# Side-chain changes in a nanobody against an RCK N-terminal domain-containing protein

The target is an RCK N-terminal domain-containing protein from a marine sediment metagenome.

Target sequence: MKQFIVLGLGRFGSAVATTLIELGHEVMGVDNDEEIVDALKDKITQAVQADITEERVLTELGVKNFDAAIVSIATDLETSILVAMMLKEMGLKYIIAKAQNNFPQRWYNGIGLNRANQPKTRSYIS

Starting nanobody, numbered sequentially: QVQLVESGGGLVQAGGSLRLSCGASGTITSNTLLGWYRQASGKQRELVASILQRGMKNYADSVKGRFTISRDNAKNTVYLQMNSLKPEDTAVYYCKAVDFRRSGTYDYWGQGTQVTVSS

Computed backbone of the complex, before any changes:
């Protein structure tokens, strides 16, 4: 059993979070949208409404104590990179981020991100 | 508004145990993170442990395996069981509430309780 944090609970983030629960892991999911959080609160270990772009939110939630983080901010590549870099600076060793088709995969690999949540590789995690 | 009252601090010999309590009142929601911070003389405040309503916990590396955080949601009370205490655990321990809202993240602090661990 491992502990995962999923940052962004859109379609892909929610699917990853529920799959990790089915595999017997603990999962915290974080999204700024109250309705999304309410929909998942009984399906994962913990759902939290918060702004994941705020560094102090990540610090207060204790992200460095998780075995891995999944960053699923599919609509904003710059935000995904910012969040991934903050997580790396906080000491988290395993960071998985969704890559955009318009951005080279080697760029994500260069900052320590794994290829887990690209549109055409989404089934890799599940 | 959230109001926090700590209790349970004191003087203890190394290897001993203490249990801290923090009673929270006011607006506590499922999105309210409760926890303990500590500040040793001349140091910055640091996280010790935190807990969410559904029981997911976070610990500082320096206390893992020795400290246990727990929460009684009916009483809005959070506890810190501190075992195998070391002199470096000497600090003022503060209860903290973090309320994550759409409009921002808000902090509330207790007044602190002194824990002193003698060698």
């Amino acid at each position: 059993m491992k502990q995962f944090i999923v940052l962004g609970l859109g379609r892909f983030g929610s699917a990853v979070a529920t799959t990790l629960i089915e595999l017997g892991h603990e999962v915290m999911g974080v999204d700024n949208d109250e309705e999304i959080v309410d929909a998942l609160k009984d399906k994962i270990t913990q759902a939290v409404q918060a702004d994941i772009t705020e560094e102090r939110v990540l610090t207060e939630l204790g992200v460095k104590n998780f075995d891995a983080a999944i960053v699923s901010i599919a609509t904003d590549l710059e935000t995904s990179i910012l969040v991934a870099m903050m997580l790396k600076e906080m000491g988290l060793k395993y960071i998985i981020a969704k890559a955009q088709n318009n951005f080279p995969q080697r760029w994500y690999n260069g900052i320590g991100l794994n290829r887990a949540n690209q549109p055409k590789t989404r089934s890799y995690i599940s | 508004q959230v109001q926090l009252v700590e209790s349970g601090g004191g003087l203890v010999q190394a290897g001993g145990s203490l249990r801290l309590s923090c009673g929270a009142s006011g607006t506590i929601t499922s999105n309210t993170l409760l926890g303990w911070y500590r500040q040793a003389s001349g140091k910055q405040r640091e996280l010790v442990a935190s807990i969410l309503q559904r029981g997911m916990k976070n610990y500082a590396d320096s206390v893992k395996g020795r400290f246990t955080i727990s929460r009684d949601n009916a009483k809005n009370t959070v506890y810190l069981q501190m075992n195998s205490l070391k002199p470096e655990d000497t600090a003022v321990y503060y209860c903290k509430a973090v309320d994550f809202r759409r409009s921002g993240t808000y902090d509330y602090w207790g007044q602190g309780t002194q824990v002193t661990v003698s060698s």

Every structure and binding outcome here is a computed prediction, and none has been measured.

## 1. Leu52Phe + Gln53Ser + Met56Leu + Tyr59Phe

In the binder's CDR2, Leu52 rests on target Met28 and Gln46, Gln53 grazes Gln46, and Met56 covers the target's Glu26–Met28, Thr45, Gln46 and Phe66. The backbone of binder Tyr59 hydrogen-bonds to target Asn65.

These changes produce tighter predicted binding and are carried forward. Phe52 additionally reaches target Val48 and Leu61, while Leu56 keeps the core of its patch and Phe59 loses the hydrogen bond. Extra hydrophobic burial may contribute, although no change is tested alone.

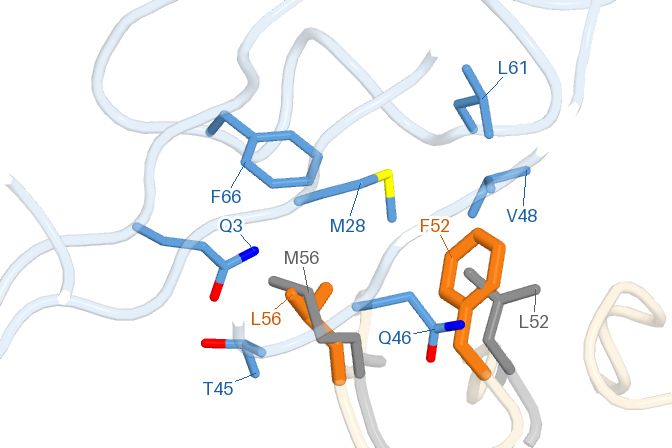
Met56Leu and Leu52Phe near target Met28, Val48, Leu61 and Phe66, with old side chains gray, new ones orange and target residues blue. Each close-up shows one of several predicted models, with close polar atoms joined by dashes; the text follows the consensus of the predictions, so the two can differ.

## 2. Phe52Leu + Lys57Val + Phe100Glu

Binder Phe52 shares target Val48 and Leu61 with CDR3 residue Phe100, which also covers target Ala50, Val57 and Glu60. Binder Lys57 only brushes target Gln3.

This variant is predicted to bind much worse, and no reliable complex emerges. Leu52 is workable in the starting design, so suspicion falls more on Glu100, which would put a negative charge on a hydrophobic patch beside the target's acidic Glu60.

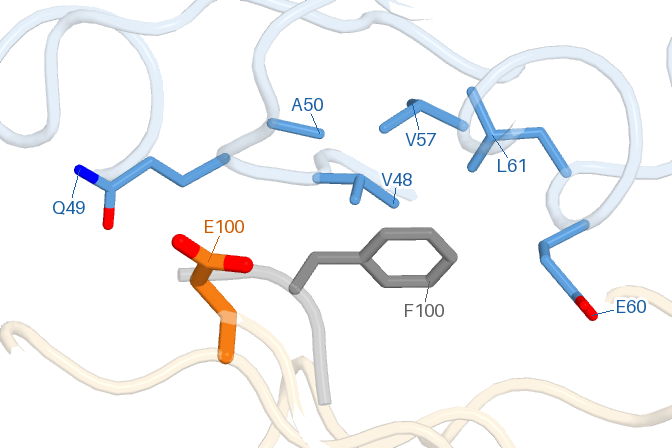
Phe100Glu laid onto the earlier design's pose, near target Val48, Val57, Glu60 and Leu61.

## 3. Ser53Gln + Arg54His + Leu56Ala + Phe100Glu

Binder Arg54 forms a salt bridge with target Asp42 and hydrogen bonds with Lys41 and Gln46. The binder's Ser53 is marginal, while its Leu56 and Phe100 cover the patches around target Met28 and Val57, respectively.

Put simply, the binder is expected to hold far less tightly, again without a trustworthy pose. Losing a positive charge and stripping both hydrophobic patches could each be costly.

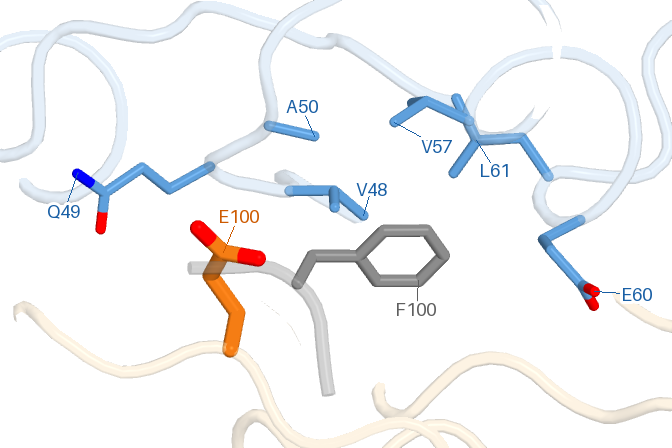
Phe100Glu superimposed on the earlier design's pose, beside target Ala50, Val57, Glu60 and Leu61.

## 4. Leu56Tyr

Binder Leu56 lies against target Met28, Thr45, Gln46 and Phe66.

Against the best design so far, Leu56Tyr likely ties on predicted binding, and leucine stays. The tyrosine keeps only target Met28 and Phe66, suggesting that these nonpolar partners matter most here.

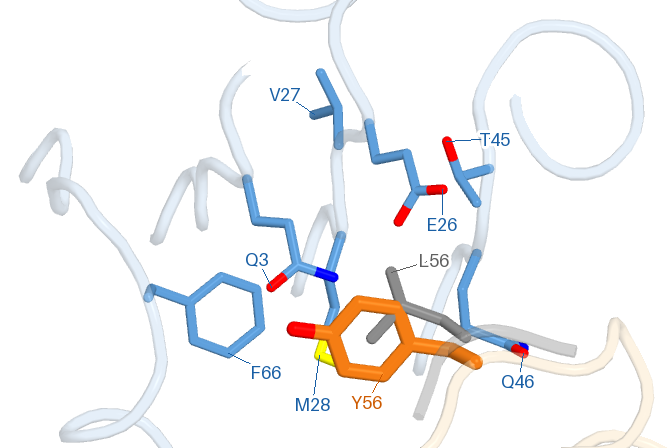
Leu56Tyr with target Met28, Thr45, Gln46 and Phe66.

## 5. Phe52Trp + Arg54Lys + Asp99Asn

Binder Phe52 contacts target Met28, Gln46, Val48 and Leu61, and binder Arg54 pairs with target Asp42. Asp99, in CDR3, has no lasting partner on the target.

The result is stronger predicted binding, making this the best design so far. Trp52 keeps the same partners, and Lys54 preserves the salt bridge and hydrogen bonds. In CDR1, the Ser30 backbone now bonds to target Gln46, and Asn31 meets target Val48. The larger ring may fill the site better, or removing an acid may suit this acidic target; the effects cannot be separated.

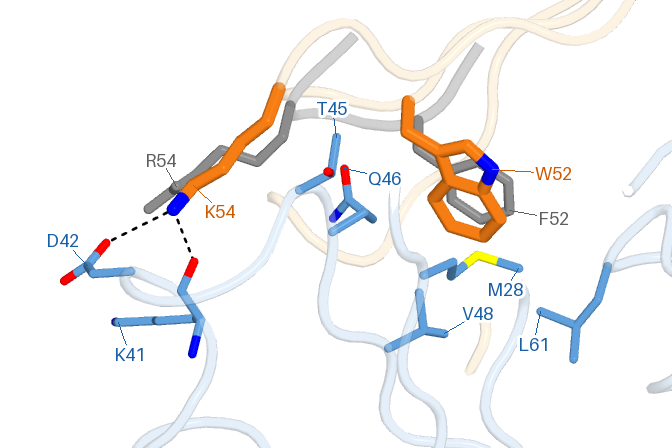
Phe52Trp and Arg54Lys near target Met28, Asp42, Val48 and Leu61.

## 6. Leu56Phe + Lys57Arg + Ser103Thr + Thr105Val

Binder Leu56 occupies the target's Met28 patch, and the Lys57 backbone bonds to target Gln3. In CDR3, Ser103 makes no persistent contact, while Thr105 leans on and hydrogen-bonds to target Arg56.

Predicted binding is about the same, so the variant is not adopted. Phe56 spreads onto target Gln3, Glu26 and Val27, and Val105 shifts its packing to target Val57 and Glu60. Binder Asn31 and Phe100 both lose target Val48, so gains and losses may cancel.

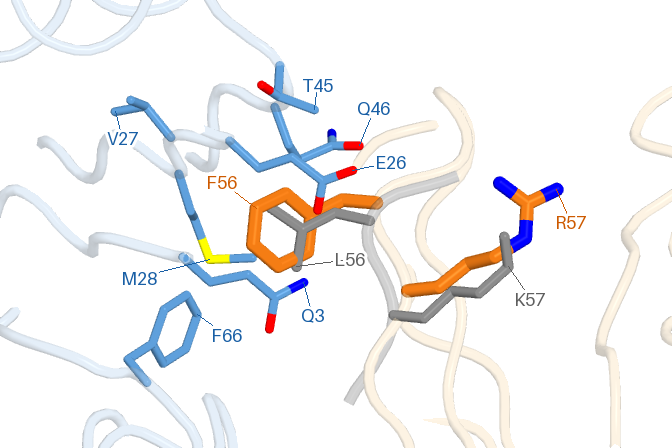
Leu56Phe and Lys57Arg near target Gln3, Glu26, Met28 and Phe66.

## 7. Trp52Leu + Lys54Arg + Leu56Met + Phe59Tyr

These changes restore starting residues. Binder Trp52 reaches target Leu61, Lys54 pairs with target Asp42, Leu56 covers target Met28 and Phe66, and Phe59 skims target Asn65.

In short, the modelled grip is much as before, and the best design so far stands. Leu52 falls short of target Leu61, but Arg54 and Met56 reproduce their predecessors' contacts, and binder Asn58 gains a hydrogen bond to target Asn65. A ring at position 52 therefore seems dispensable in this combination.

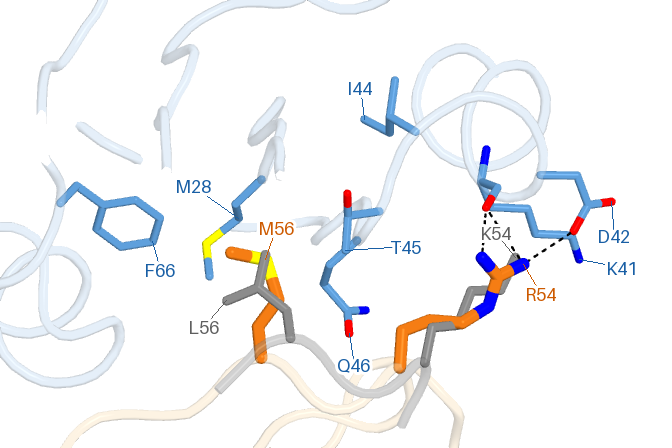
Leu56Met and Lys54Arg beside target Met28, Lys41, Asp42 and Phe66.

## 8. Ser53Gln + Lys54Arg + Leu56Asn

Binder Ser53 lightly touches target Gln46, Lys54 bridges to target Asp42, and Leu56 sits on the target's Met28 patch.

Compared with the best design so far, this variant likely loses heavily on predicted binding. Gln53 and Arg54 behave like the residues they replace, but Asn56 retains only target Met28, losing Thr45, Gln46 and Phe66. A small polar amide on this greasy surface is the most plausible cause.

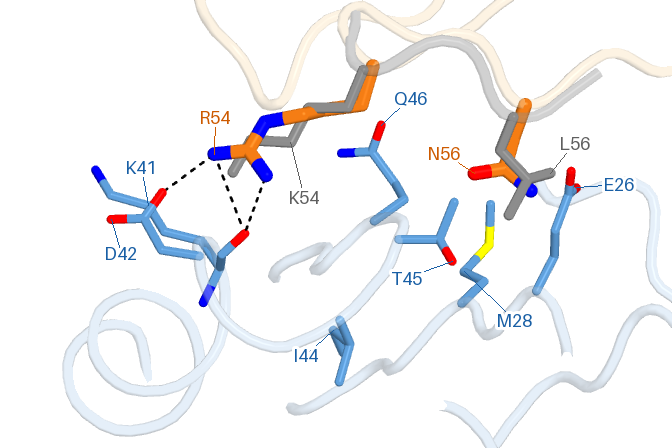
Leu56Asn and Lys54Arg with target Met28, Asp42, Thr45 and Gln46.

## 9. Thr105Val

Binder Thr105 rests against target Arg56 and bonds to it through its own backbone.

What Thr105Val produces is tighter predicted binding, and it is carried forward. Valine keeps both interactions and adds packing against target Val57 and Glu60. Exchanging a hydroxyl for a methyl probably suits the nonpolar part of this helix. The tie in variant 6 suggests that accompanying changes can mask the benefit.

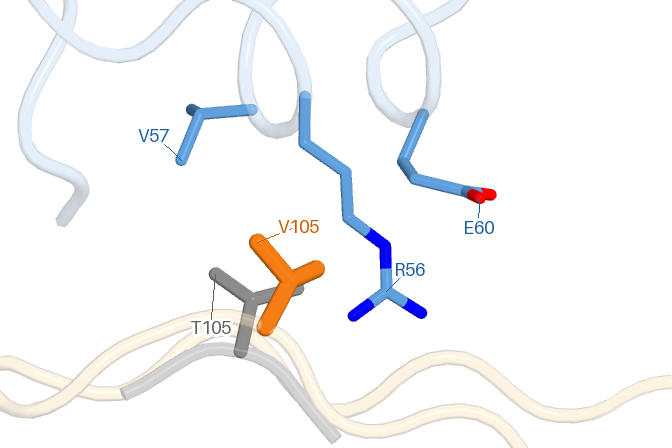
Thr105Val against target Arg56, Val57 and Glu60.

## 10. Asn31Arg + Lys54Thr + Asn58Glu + Arg102Tyr

Binder Asn31 touches target Val48 and bonds to the backbone of Gln49. The binder's Lys54 pairs with target Asp42, its Asn58 lies on target Asn65, and its Arg102 is peripheral.

This variant is expected to bind much more weakly. Arg31 gains a salt bridge to target Glu34, and Glu58 a hydrogen bond to target Asn65. Thr54 bonds to target Thr45 and Gln46 but loses Lys41 and Asp42. The new polar links apparently fail to replace the original ones at positions 31 and 54.

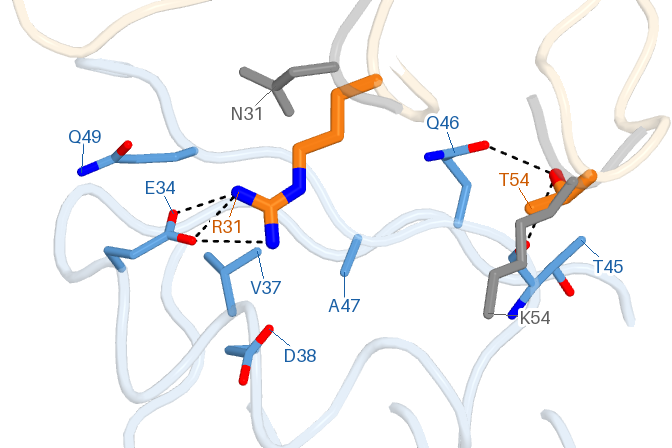
Lys54Thr and Asn31Arg near target Glu34, Thr45, Gln46 and Gln49.

## 11. Leu33Glu + Phe100Leu + Arg102Met + Val105Ser

Binder Leu33, in CDR1, grazes target Glu60. The binder's Phe100 and Val105 both pack against target Val57 and Glu60, and its Arg102 skims target Asn32, Glu34 and Gln49.

Simply stated, predicted attachment is far looser. Glu33 brings a like charge near target Glu60, Leu100 loses target Val48, and Ser105 gives up nearly all contact. Repulsion and thinner packing probably outweigh the new contacts of Met102 around target Ala50.

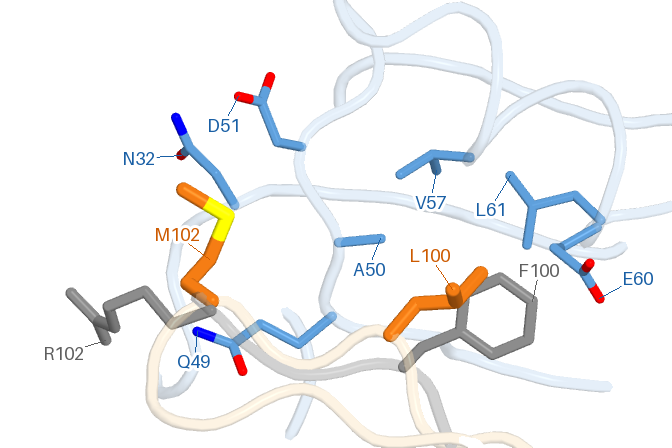
Phe100Leu and Arg102Met near target Asn32, Ala50, Val57 and Leu61.

## 12. Ser30Arg + Leu33Ile + Lys57Leu + Asn58Asp

Binder Ser30 and Lys57 bond through their backbones to target Gln46 and Gln3, respectively. Binder Leu33 brushes target Glu60, and binder Asn58 contacts target Asn65.

The best design so far likely beats this variant by a wide margin in predicted binding. Arg30 pairs with target Asp38 but crowds the like-charged Lys41, while Ile33 stays marginal and Asp58 bonds to target Asn65. Binder Lys54 loses its bond to target Gln46, and binder Leu56 leaves target Phe66. Disturbance of CDR2 may explain the decline.

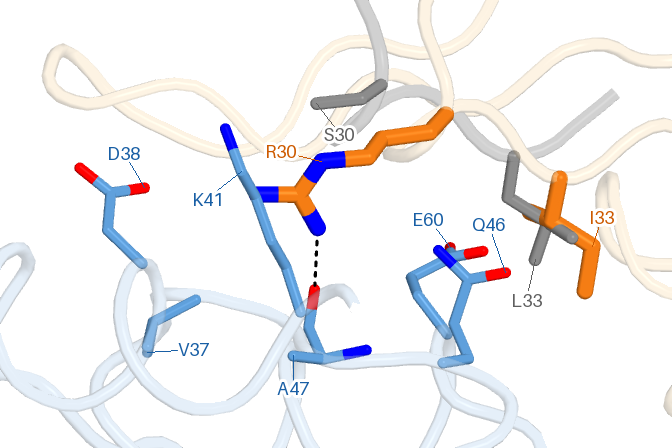
Ser30Arg and Leu33Ile with target Asp38, Lys41, Gln46 and Glu60.

## 13. Leu33Tyr + Lys57Arg + Phe100Asn + Arg102Thr

Binder Phe100 covers the target patch formed by Val48, Ala50, Val57 and Leu61. The binder's Lys57 bonds to target Gln3, while its Leu33 and Arg102 touch only lightly.

These changes yield far weaker predicted binding. The binder shifts position, and none of the new residues keeps a stable contact. As with Glu100, replacing the ring with a polar group probably removes an anchor, though the other changes may contribute.

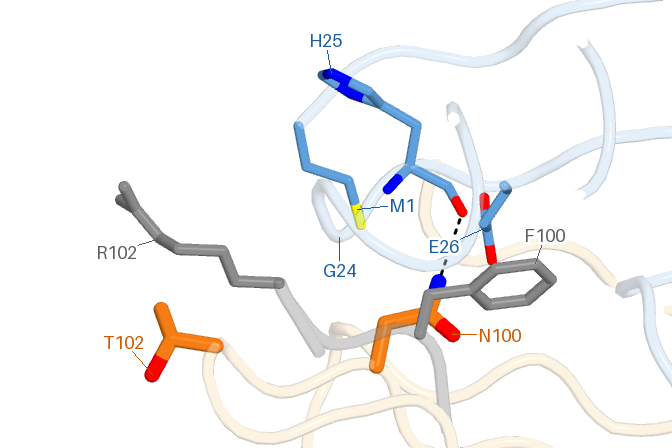
Phe100Asn and Arg102Thr, with the old binder laid onto the new pose, near target Met1, Gly24, His25 and Glu26.

## 14. Trp52Phe + Lys54Arg + Leu56Met + Val105Thr

Binder Trp52 and Leu56 flank target Met28, Lys54 pairs with target Asp42, and Val105 lies along target Arg56, Val57 and Glu60.

This variant is predicted to bind less well. Phe52 and Arg54 keep the same partners, and Met56 spreads further. Thr105 gains a hydrogen bond to target Glu54 but loses Val57 and Glu60. Reversing the gain of variant 9 plausibly accounts for part of the drop.

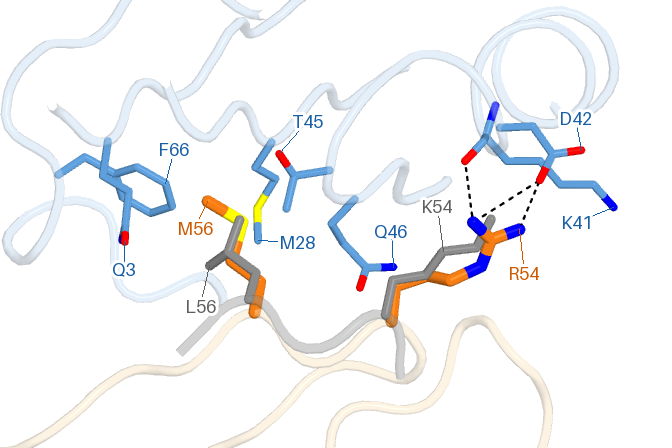
Leu56Met and Lys54Arg near target Gln3, Met28, Asp42 and Phe66.

## 15. Leu33Tyr

Binder Leu33 makes only glancing contact with target Glu60.

Put simply, Leu33Tyr loosens the predicted hold. Tyrosine gains no contact, and binder Val105 stops packing on target Arg56. The ring may nudge CDR3, but the contacts do not establish a cause.

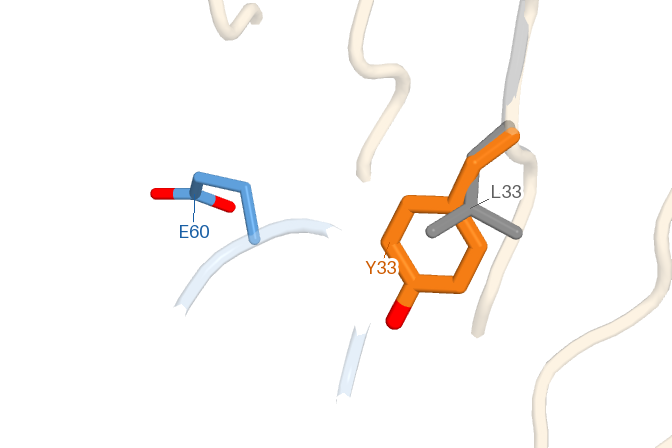
Leu33Tyr beside target Glu60.

## 16. Ser30Asn + Leu33Trp + Ser53Thr + Lys96Ile

Binder Lys96, in CDR3, forms a salt bridge with target Glu60, which binder Leu33 grazes. The binder's Ser30 bonds to target Gln46, and its Ser53 skims the same residue.

Against the best design so far, this variant likely loses on predicted binding. Asn30 and Thr53 mimic their predecessors, and Trp33 bonds to the backbone of target Glu60, but Ile96 makes no lasting contact. Losing the salt bridge is a plausible cost, especially with the binder's acidic Asp107 nearby.

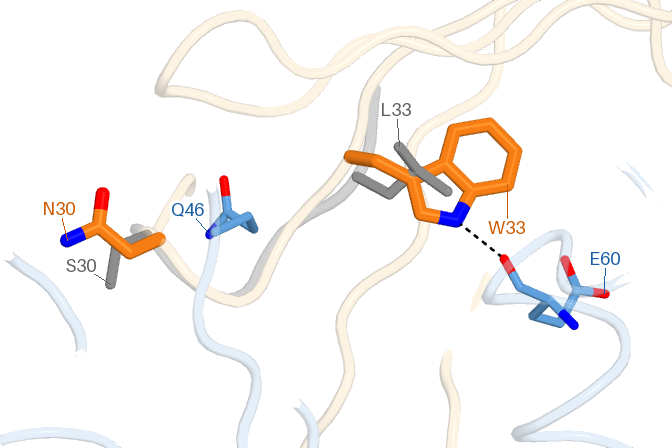
Ser30Asn and Leu33Trp with target Gln46 and Glu60.

## 17. Asn31His + Leu56Thr + Arg102Asn

Binder Asn31 bonds to the backbone of target Gln49, Leu56 covers target Met28 and Phe66, and Arg102 sits at the interface edge.

The outcome is much weaker predicted binding. His31 bonds to the backbone of target Ala47 instead, and Asn102 remains peripheral. Thr56 merely skims its patch and loses target Phe66, echoing Asn56 and again suggesting a need for hydrophobic bulk.

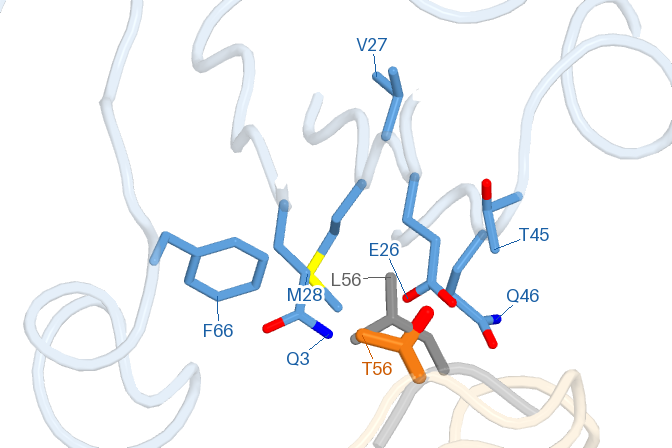
Leu56Thr near target Met28, Thr45, Gln46 and Phe66.

## What the predictions favor

The best design overall is variant 9, with a confidently modelled interface and far better predicted binding than the start. It carries Leu52Trp + Gln53Ser + Arg54Lys + Met56Leu + Tyr59Phe + Asp99Asn + Thr105Val.

Final sequence: QVQLVESGGGLVQAGGSLRLSCGASGTITSNTLLGWYRQASGKQRELVASIWSKGLKNFADSVKGRFTISRDNAKNTVYLQMNSLKPEDTAVYYCKAVNFRRSGVYDYWGQGTQVTVSS

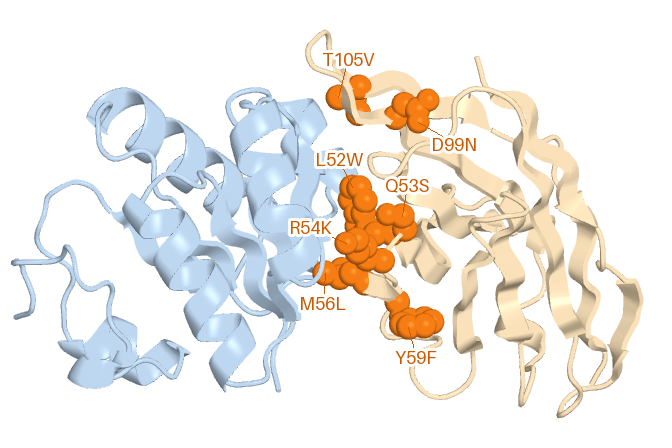
The whole final complex, with the target pale blue, the binder pale orange and side chains that differ from the start as orange spheres.

The predictions favor hydrophobic cover from CDR2 and CDR3. Binder position 56 suits leucine or another sizeable, largely nonpolar residue over target Met28 and Phe66. Position 52 accepts leucine, but an aromatic ring extends to target Leu61. The binder's Phe100 appears to anchor the patch around target Val57, and valine at 105 is the only improvement isolated by a single change.

Around this core, the models favor lysine or arginine at binder position 54 for target Asp42, binder Lys96 for target Glu60, and binder Asn31 for the backbone of target Gln49. They disfavor tyrosine at binder position 33 and, judging from combined changes, small or polar replacements at 56 and 100, added acids near target Glu60, and new peripheral salt bridges that disturb existing contacts.